User: I want to learn what makes a binder better against mycoredoxin, a small redox protein from Actinomycetota. The binder is an antibody Fv, with a heavy chain (HC) and a light chain (LC).
Target, mycoredoxin: MADAPPVTVYWRPGCGFCSSLFRSLERSELDFDRVDIWQDEDAAAFVRSVANGNETVPTVQVGDVALVNPTGRDVLAALAEAS
Starting binder, HC then LC: VH: QVQLVQSGAEVKKPGSSVKVSCKASGGIISKLVISWVRQAPGQGLEWMGWIIPKYDVENYAQKFQGRVIITADESSNTAYMELNSLKSEDTAVYYCAKEFLLADYSSSSSSNYGNEIWGQGTMVTVSS VL: DIVLTQTPLSLPVSLGDQASISCRSSQSLLQYYINNYVHWYLQKPGQSPKLLIYKTSNRASGVPDRFSGSGSGTDFTLKISRVEAEDLGVYFCSQSHSDFGTTFGAGTKLELK

Co-folded model of the target and the binder:
Amino acid sequence: MADAPPVTVYWRPGCGFCSSLFRSLERSELDFDRVDIWQDEDAAAFVRSVANGNETVPTVQVGDVALVNPTGRDVLAALAEAS
Amino acid sequence: QVQLVQSGAEVKKPGSSVKVSCKASGGIISKLVISWVRQAPGQGLEWMGWIIPKYDVENYAQKFQGRVIITADESSNTAYMELNSLKSEDTAVYYCAKEFLLADYSSSSSSNYGNEIWGQGTMVTVSS
Amino acid sequence: DIVLTQTPLSLPVSLGDQASISCRSSQSLLQYYINNYVHWYLQKPGQSPKLLIYKTSNRASGVPDRFSGSGSGTDFTLKISRVEAEDLGVYFCSQSHSDFGTTFGAGTKLELK
Repeated sequence: MADAPPVTVYWRPGCGFCSSLFRSLERSELDFDRVDIWQDEDAAAFVRSVANGNETVPTVQVGDVALVNPTGRDVLAALAEAS
Repeated sequence: QVQLVQSGAEVKKPGSSVKVSCKASGGIISKLVISWVRQAPGQGLEWMGWIIPKYDVENYAQKFQGRVIITADESSNTAYMELNSLKSEDTAVYYCAKEFLLADYSSSSSSNYGNEIWGQGTMVTVSS
Repeated sequence: DIVLTQTPLSLPVSLGDQASISCRSSQSLLQYYINNYVHWYLQKPGQSPKLLIYKTSNRASGVPDRFSGSGSGTDFTLKISRVEAEDLGVYFCSQSHSDFGTTFGAGTKLELK
């Protein structure tokens, strides 16, 4: 916990890739926060800032790195590198 | 820069097993995604699987599921690929490689995980 | 599974020629929305494969700008603007997907006429 960077998943309702990512991360027993960009304009703006102006979800922040539309493997790889 | 050094060539009998090692230097194996790829003589590349050692998470190509075991040992900074029930068609050069991150990422703020490093390869010959 | 078909399988050239290699996927890589790209490798005789282009169009570190990649969906292309002797060898395209894993094309041998 103390040695791992924070993980935040930006998502929205109805996003199938988001649901798949959640299941993958939960199987890996990863702690992460979820932010619904339809309920949080600052979160939507953040996603636009890293996804070339699009509200592409899922978007995952791992410490200082933003991953646009990653798989669970990609998130774990970024976590491993950052630790 | 990460370097991957593999164990030496092996000659094996059908039905036996082989375990190829892949030692990392200039980096910590647990922080990497390590893939294994083989190449039969005169043929193309065939992906076998990968491991993320820090989380002990692995994925195997369907054709090798049940025959391949990919592991890593943090204390020796070494990844391993073990292939069981060897047949003559398993004769190949086996490579380990450090993979790069496949997802898009912010170009303005993140380190690029796109450095891909390959080991030198290990020839495994299966013959009676 | 996603199949990558490379054409041509053999590409004879003279030094200084432009070369173009095609990689066609059996399914649109846009279809999954996550992995819309192909990677390219060069394997010289007796050597490990070396990554040239990742994510369709990004040159790996140390790769000369005479190499370029493009494409989307099912059709991807590697171009070499002026072939040099050091560029000879076998080129492989690849794709990686969390559900299907990594697949490679069969290779294109770039060789002197």
Where does it sit?

Reply: Mostly on the target's C-terminal helix (R73 to E81) and the neighbouring strand (V65 to V68), with the loop N69 to T71 between them. I'll tag binder residues HC or LC; untagged residues are the target's. Numbering runs sequentially along each chain. Everything here, structures and binding effects alike, comes from a structure prediction model's view of the interface, not from measurement.

In the starting model, HC V33, HC I52 and HC Y55 cover the greasy helix face around L76, A77, L79 and A80. HC E99 forms a salt bridge with R73, beside HC W50. HC L101 lies against L67 and D74, HC S106 against V50, and LC Y32 and LC Y33 against F17.

User: Take HC F100G with HC S109P. Neither old residue has a lasting target contact. Is it true, as my colleague thinks, that this variant binds more poorly than the working design?

Reply: Yes, your colleague is right, by prediction: it is worse, and the working design stays. HC G100 still touches nothing, and HC P109 only grazes V68. The contacts don't explain the loss, and the two edits can't be separated.

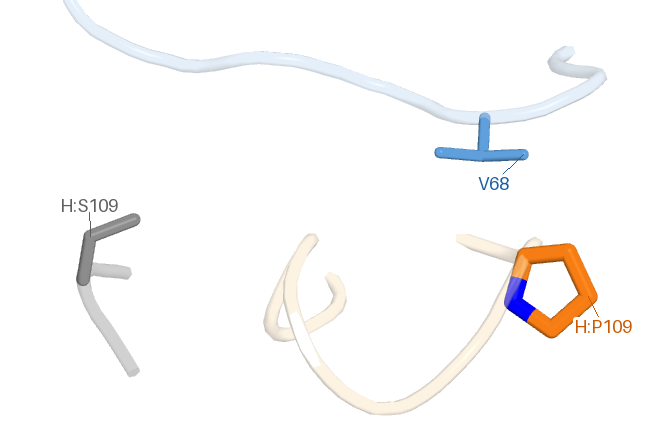
HC S109P, with target residue V68. Throughout, dashed lines are the polar contacts of just the one model drawn; a bond that most other predictions lack is treated as absent in the text.

User: Verdict on HC V57I, HC L102F and LC S98I together? HC V57 has a marginal contact with L76, LC S98 one with T71, and HC L102 none.

Reply: Detrimental, and by a wide margin in the predictions. The working design is unchanged. The model no longer settles on a trustworthy placement, so there are no new contacts to interpret. All three edits add bulk, which may be hard to accommodate, but which one matters is unknown.

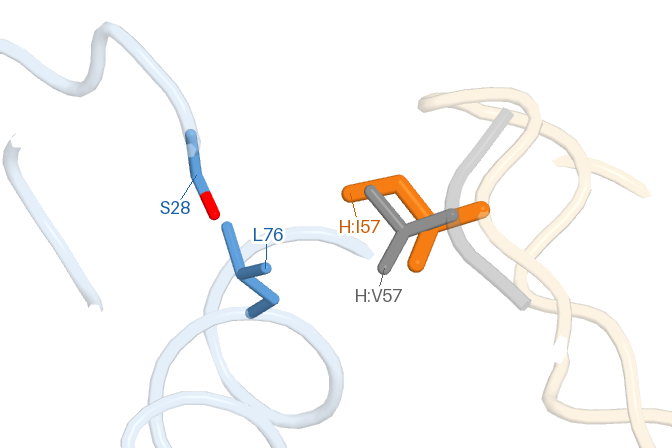
HC V57I, with target residues S28 and L76.

User: Next, HC K31L and HC S106T. The HC K31 side chain hydrogen-bonds to the backbone of S83, and HC S106 sits against V50. I'm curious whether the pair leaves the target bound more firmly.

Reply: No, far less firmly, the model predicts, so the working design stands. HC L31 just brushes A80, E81 and S83, and HC T106 has only slight contact with V50 and N52. Leucine cannot replace lysine's hydrogen bond, which probably contributes, though HC S106T changed too.

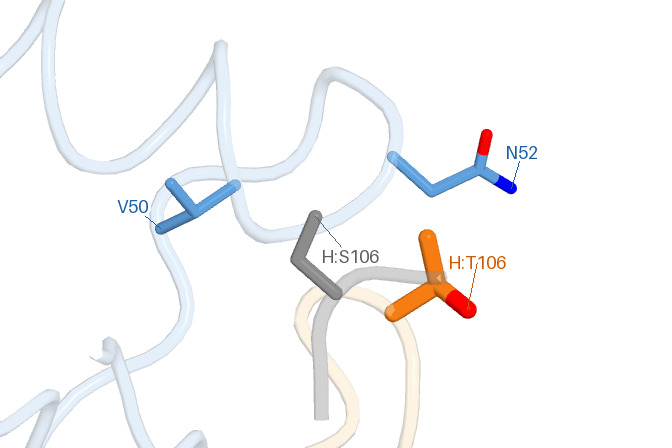
HC S106T, with target residues V50 and N52.

User: Now HC Y55W, HC S109P and LC Y33K. HC Y55 covers L76, L79 and A80, LC Y33 rests on F17, and HC S109 is free. My colleague expects poorer binding than the working design. Is that true?

Reply: No, predicted binding is comparable, and the working design is kept. HC W55 holds the same three residues and adds a hydrogen bond to the backbone of L76, while LC K33 stays on F17. The pose shifts: HC L102, HC A103 and HC N112 gain hydrogen bonds, but HC V33 leaves A77. Those gains and losses may roughly cancel.

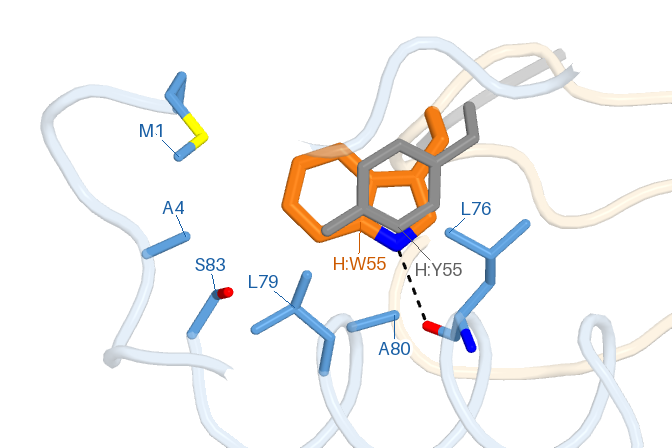
HC Y55W, with target residues L76, L79, A80 and S83 among those drawn.

User: Verdict on HC L32Y, HC S106L and HC S110L? Only HC S106 has a firm contact, with V50.

Reply: Detrimental, as modelled; the working design remains. HC L106 now merely skims V50, HC L110 skims D74, and HC Y32 reaches nothing. The pose moves, and LC S98 gains a hydrogen bond to T71. Weaker contact with V50 is a plausible part of the loss, but the edits are not isolated.

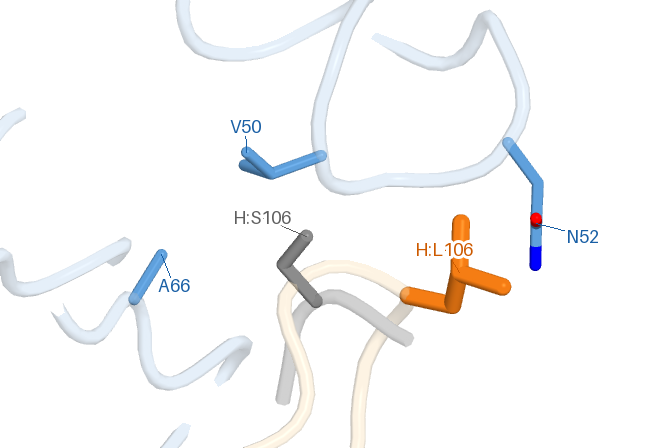
HC S106L, with target residues V50, N52 and A66.

User: What about HC L32D, HC W50F and HC Y113G? HC W50 lies on R73; the other two have no lasting contact. I'd like to know whether the target is held more firmly.

Reply: No, much less firmly in the prediction, and the working design carries on. Again the model finds no placement it trusts, so contacts can't assign blame. Phenylalanine is smaller than tryptophan and would cover less of R73, which is one possible factor among three edits.

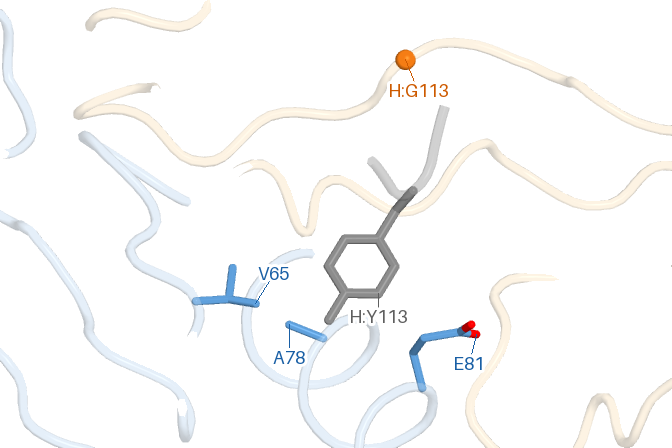
HC Y113G, with target residues V65, A78 and E81.

User: Then HC L101T, HC S106I and HC S109Q. HC L101 touches L67 and D74, HC S106 touches V50, and HC S109 touches nothing. Is my colleague right that this variant binds more poorly?

Reply: Yes, it is predicted to be worse, and the working design stays put. HC T101 moves to A77 and hydrogen-bonds E81, HC I106 swaps V50 for L67, and LC S98 reaches R73. The shifted pose also brings HC D104 close to E81. Both are negative, so repulsion may offset the new contacts.

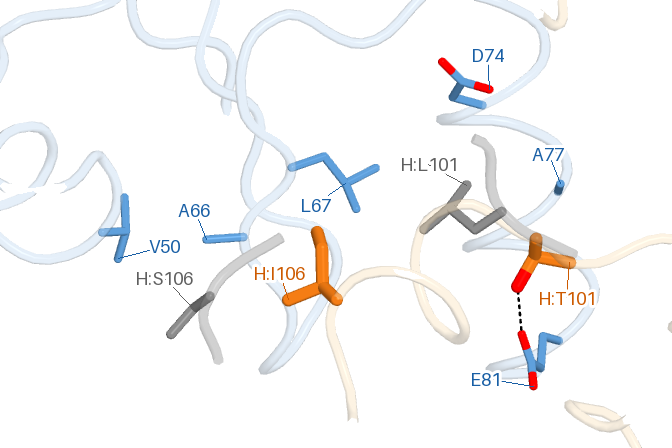
HC L101T and HC S106I, with target residues V50, L67, D74, A77 and E81 among those drawn.

User: Verdict on HC A103S, HC S109P and HC G114D? None of the three old residues has a lasting target contact.

Reply: Beneficial, the model predicts, so this becomes the working design. HC S103 rests on P70 and hydrogen-bonds D74 through both side chain and backbone. HC L102 now covers R73 and makes its own backbone hydrogen bond to D74, and the HC S106 side chain bonds to the backbone of A66. HC V33 loses A77. Serine's hydroxyl offers D74 a polar partner that alanine lacks, a likely help, but HC P109 and HC D114, which touch nothing, came along too.

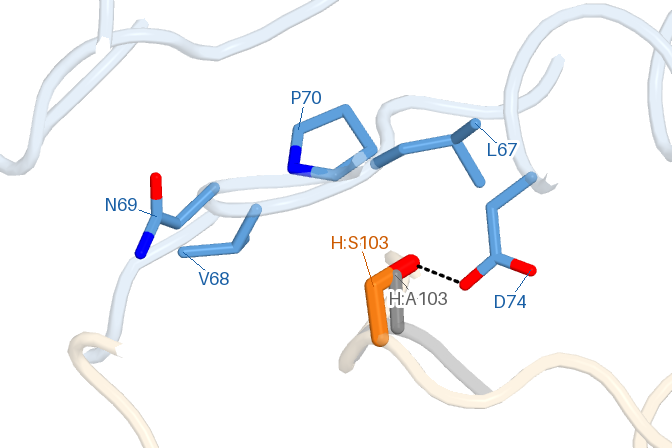
HC A103S, with target residues L67, V68, N69, P70 and D74.

User: From there, HC V33P, HC D104Q and HC Y105L. HC V33 lies on R73, HC D104 pairs backbone to backbone with V68, and HC Y105 covers V65 and L67. Does this leave the target bound more firmly?

Reply: No, far less firmly by prediction; the working design is retained. HC P33 sits on A77, but HC Q104 and HC L105 lose the target entirely. HC L101 and HC L102 also let go of D74. Leucine lacks tyrosine's ring, which may matter, yet the whole loop has moved and no edit can be singled out.

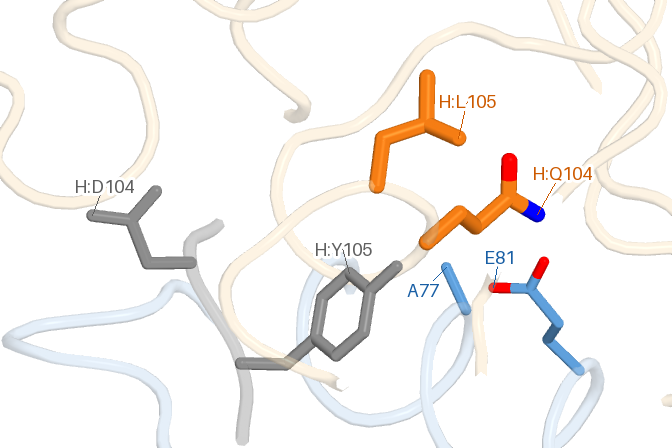
HC Y105L and HC D104Q, with target residues A77 and E81.

User: Try HC F100G with HC S106Y. The HC F100 backbone hydrogen-bonds R73. HC S106 sits on V50 and A66, bonding A66 through backbone and side chain. Does my colleague rightly expect poorer binding?

Reply: No, it is predicted to bind more strongly, and it becomes the working design. HC Y106 keeps V50 and the backbone pairing with A66, though the side-chain bond is gone. HC G100 only brushes R73. HC V33 regains A77, and HC S107 settles on V65. Tyrosine's larger aromatic surface probably suits V50, but HC F100G was not tested apart from it.

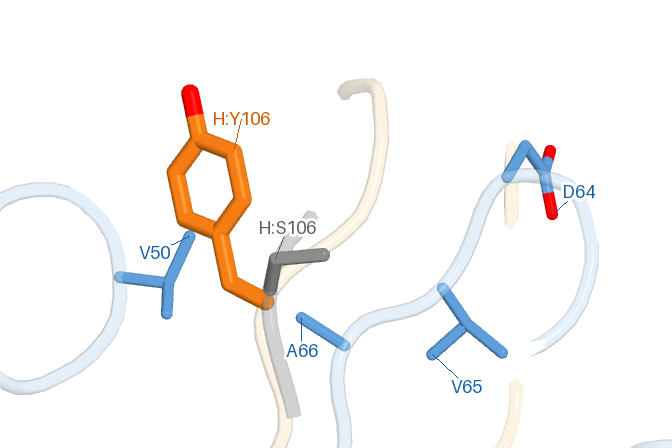
HC S106Y, with target residues V50, D64, V65 and A66.

User: Verdict on HC S30K and HC D104E? HC S30 just grazes A80, and HC D104 keeps its backbone pairing with V68.

Reply: Detrimental, as computed, so the working design holds. Both contacts look the same as before: HC K30 grazes A80, and HC E104 pairs with V68. The contacts therefore give no reason for the loss.

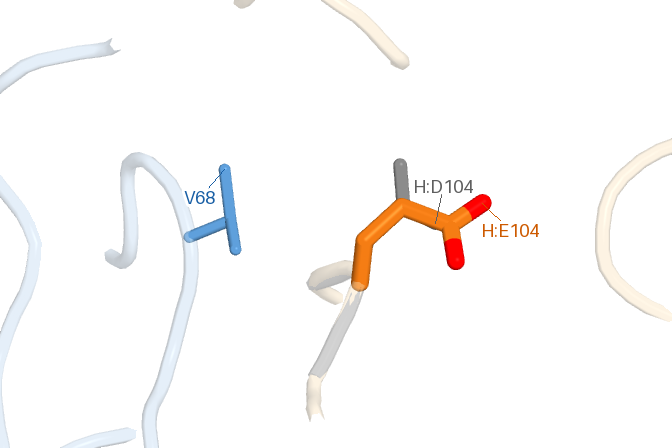
HC D104E, with target residue V68.

User: And HC Y105L with LC Y33N? HC Y105 covers V65 and L67; LC Y33 lightly touches F17 and N69. Would the target be bound more firmly?

Reply: No, less firmly, the model expects; the working design is unaltered. HC L105 keeps V65 but loses L67, and LC N33 only skims T71. HC Y113 gains A78. The smaller leucine covers less of the strand, a reasonable partial explanation, with the LC edit confounding it.

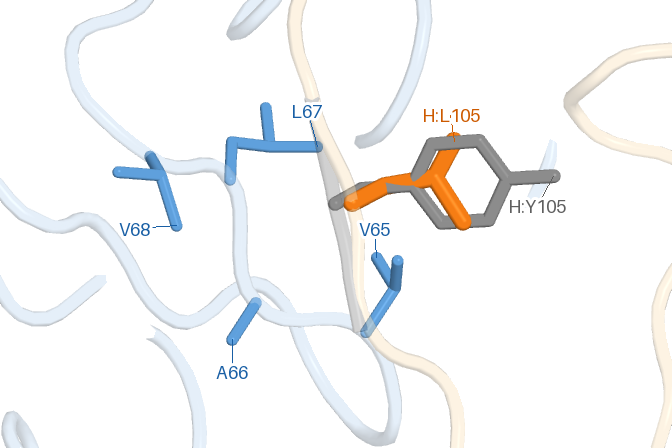
HC Y105L, with target residues V65, A66, L67 and V68.

User: How about HC D104Y and HC S107Y? HC D104 pairs with the V68 backbone, and HC S107 rests on V65. My colleague thinks binding suffers. Does it?

Reply: Yes, severely in the prediction, and the working design stays. HC Y104 hydrogen-bonds R73 and lies on D74, while HC Y107 pairs with the A66 backbone. In exchange, HC L102 loses both R73 and D74, and the V68 pairing goes. Two bulky side chains may displace the loop, though their effects aren't separated.

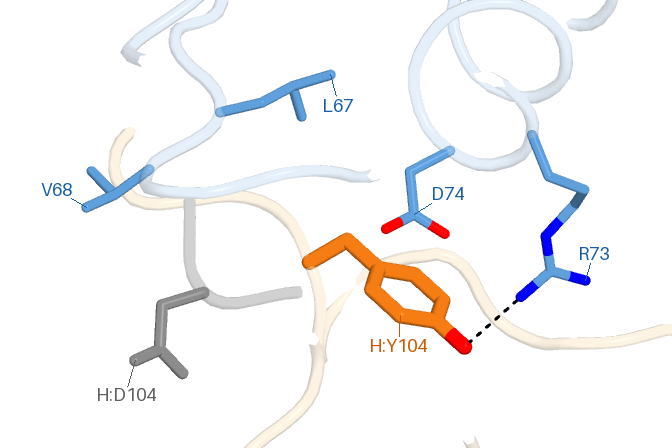
HC D104Y, with target residues L67, V68, R73 and D74.

User: Verdict on HC V33L, HC S107D and HC S108G? HC V33 covers R73 and A77, HC S107 touches V65, and HC S108 grazes D64.

Reply: Detrimental, and heavily so by prediction; the working design is kept. HC L33 and HC D107 retain their partners, while HC G108 has none. Elsewhere HC K31 loses A80, HC Y55 loses L76 and LC S98 loses T71, despite a new salt bridge from LC D99 to R27. Why those contacts slip isn't clear from the model.

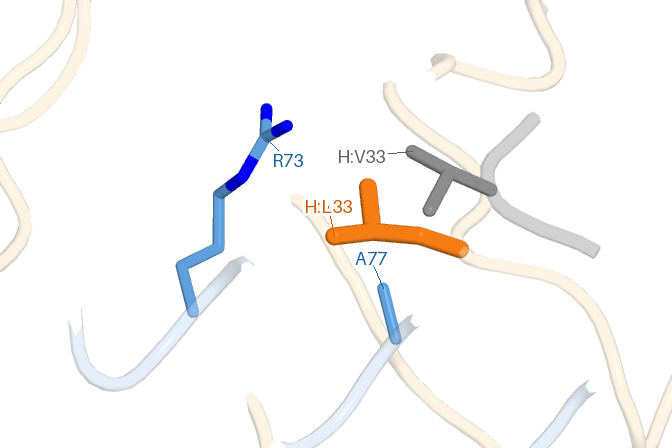
HC V33L, with target residues R73 and A77.

User: Then HC L102R and HC Y113D. HC L102 covers R73 and bonds D74 through its backbone; HC Y113 hydrogen-bonds D64 and touches V65 and E81. Is the target held more firmly?

Reply: No, far less firmly in the model, so the working design remains. HC R102 ends up near R73, positive beside positive, and HC D113 loses all contact. HC K31 also loses its hold on A80 and S83. Charge repulsion at R73 is a likely contributor, but not an isolated one.

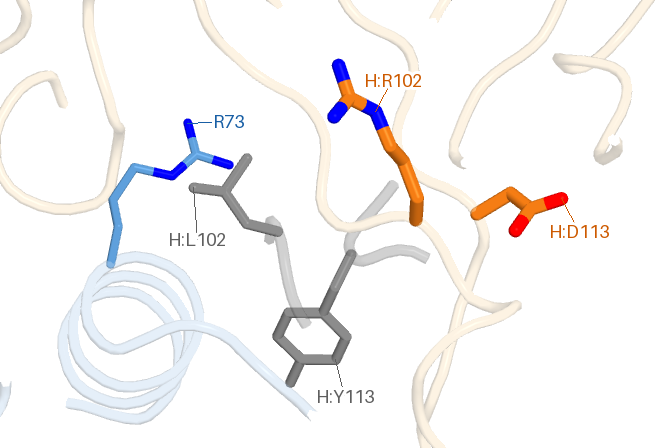
HC L102R and HC Y113D, with target residue R73.

User: HC Y105I with LC Y33V? HC Y105 still covers V65 and L67, and LC Y33 lightly touches F17 and N69. Is my colleague right to expect poorer binding?

Reply: Yes, worse by prediction, and the working design stands. HC I105 keeps both strand contacts, but LC V33 touches nothing and HC I52 loses L76. Isoleucine lacks the aromatic ring, which may count, though the preserved contacts don't show how.

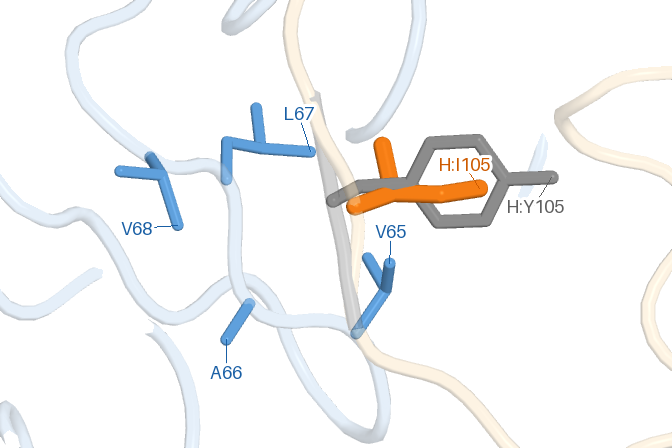
HC Y105I, with target residues V65, A66, L67 and V68.

User: Verdict on HC I52F, HC L102F and HC S103A? HC I52 covers L76 and A77, HC L102 covers R73 with a backbone bond to D74, and HC S103 rests on P70 and bonds D74 twice.

Reply: Detrimental, by a large predicted margin; the working design is unchanged. HC F52 spreads over L76, L79 and A80, but HC V33 loses R73 and A77. HC F102 keeps only its backbone bond, and HC A103 touches L67, P70 and D74 without hydrogen bonds. Losing serine's hydroxyl beside D74 probably hurts, alongside the other two edits.

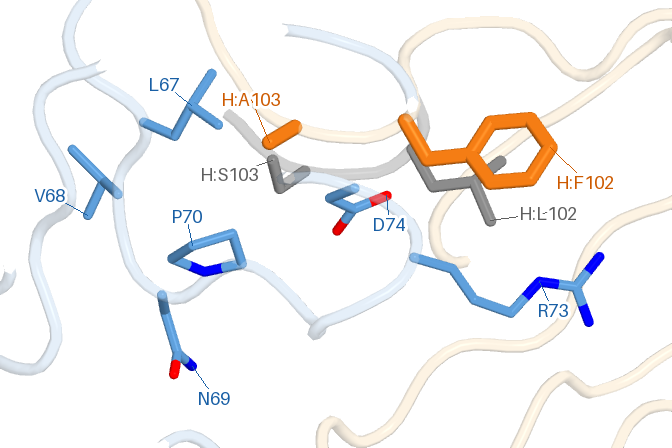
HC S103A and HC L102F, with target residues L67, P70, R73 and D74 among those drawn.

User: And HC E99D, HC Y105W and LC S98Y? HC E99 has its salt bridge with R73, HC Y105 covers V65 and L67, and LC S98 touches T71 and R73. Is binding firmer?

Reply: No, much weaker by prediction, and the working design is kept. HC D99 preserves the salt bridge, but HC W105 only skims the strand and LC Y98 loses T71. HC I52 also leaves A77, and HC L102 leaves R73. The larger side chains may fit poorly here; which one dominates is unresolved.

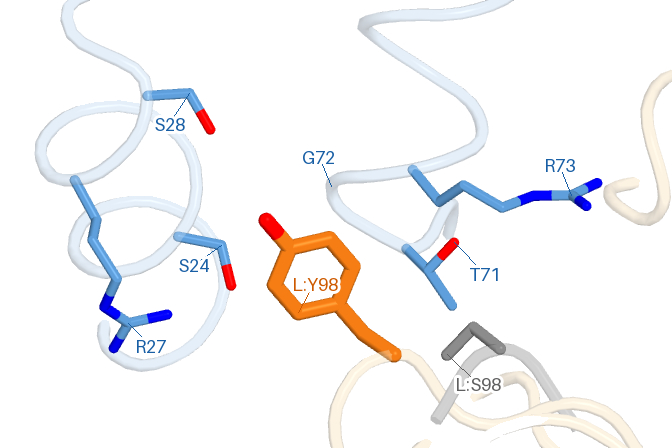
LC S98Y, with target residues T71 and R73 among those drawn.

User: Which design comes out best, then?

Reply: The one carrying HC F100G, HC A103S, HC S106Y, HC S109P and HC G114D, predicted to bind far better than the start.
Final binder, HC then LC: VH: QVQLVQSGAEVKKPGSSVKVSCKASGGIISKLVISWVRQAPGQGLEWMGWIIPKYDVENYAQKFQGRVIITADESSNTAYMELNSLKSEDTAVYYCAKEGLLSDYYSSPSSNYDNEIWGQGTMVTVSS VL: DIVLTQTPLSLPVSLGDQASISCRSSQSLLQYYINNYVHWYLQKPGQSPKLLIYKTSNRASGVPDRFSGSGSGTDFTLKISRVEAEDLGVYFCSQSHSDFGTTFGAGTKLELK

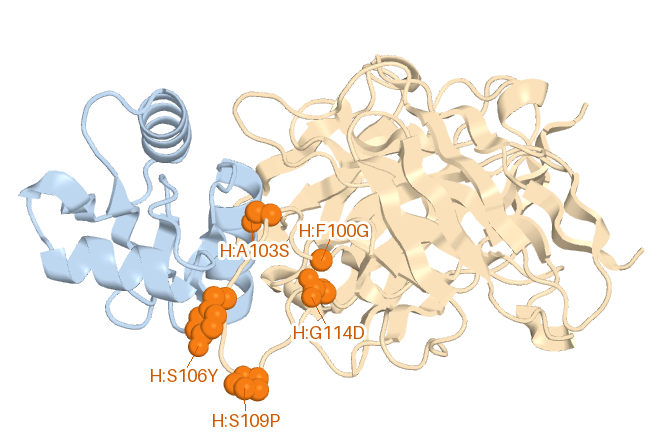
The whole final complex, target pale blue and binder pale orange, with side chains that differ from the start as orange spheres.

User: So what does this target want from a binder?

Reply: The predictions favor a greasy patch for the helix: HC V33, HC I52 and HC Y55 over L76, A77, L79 and A80. Tryptophan at HC 55 looks tolerable. At the helix's end, HC K31 supplies a hydrogen bond to S83.

Around R73 and D74, they favor an acid at HC 99, a neutral greasy residue at HC 102 and a small hydroxyl at HC 103. Along the strand, they favor tyrosine at HC 105 and HC 106: leucine, isoleucine and tryptophan all came with losses at HC 105, as did threonine, leucine and isoleucine at HC 106. HC D104 is best left alone, since glutamine, glutamate and tyrosine all accompanied losses, even when the V68 pairing survived.

Avoid positive charge facing R73, negative charge facing E81, and bulk that shifts the HC loop from 99 to 113. Since every variant combined edits, treat these as predicted tendencies, not proven single-residue effects.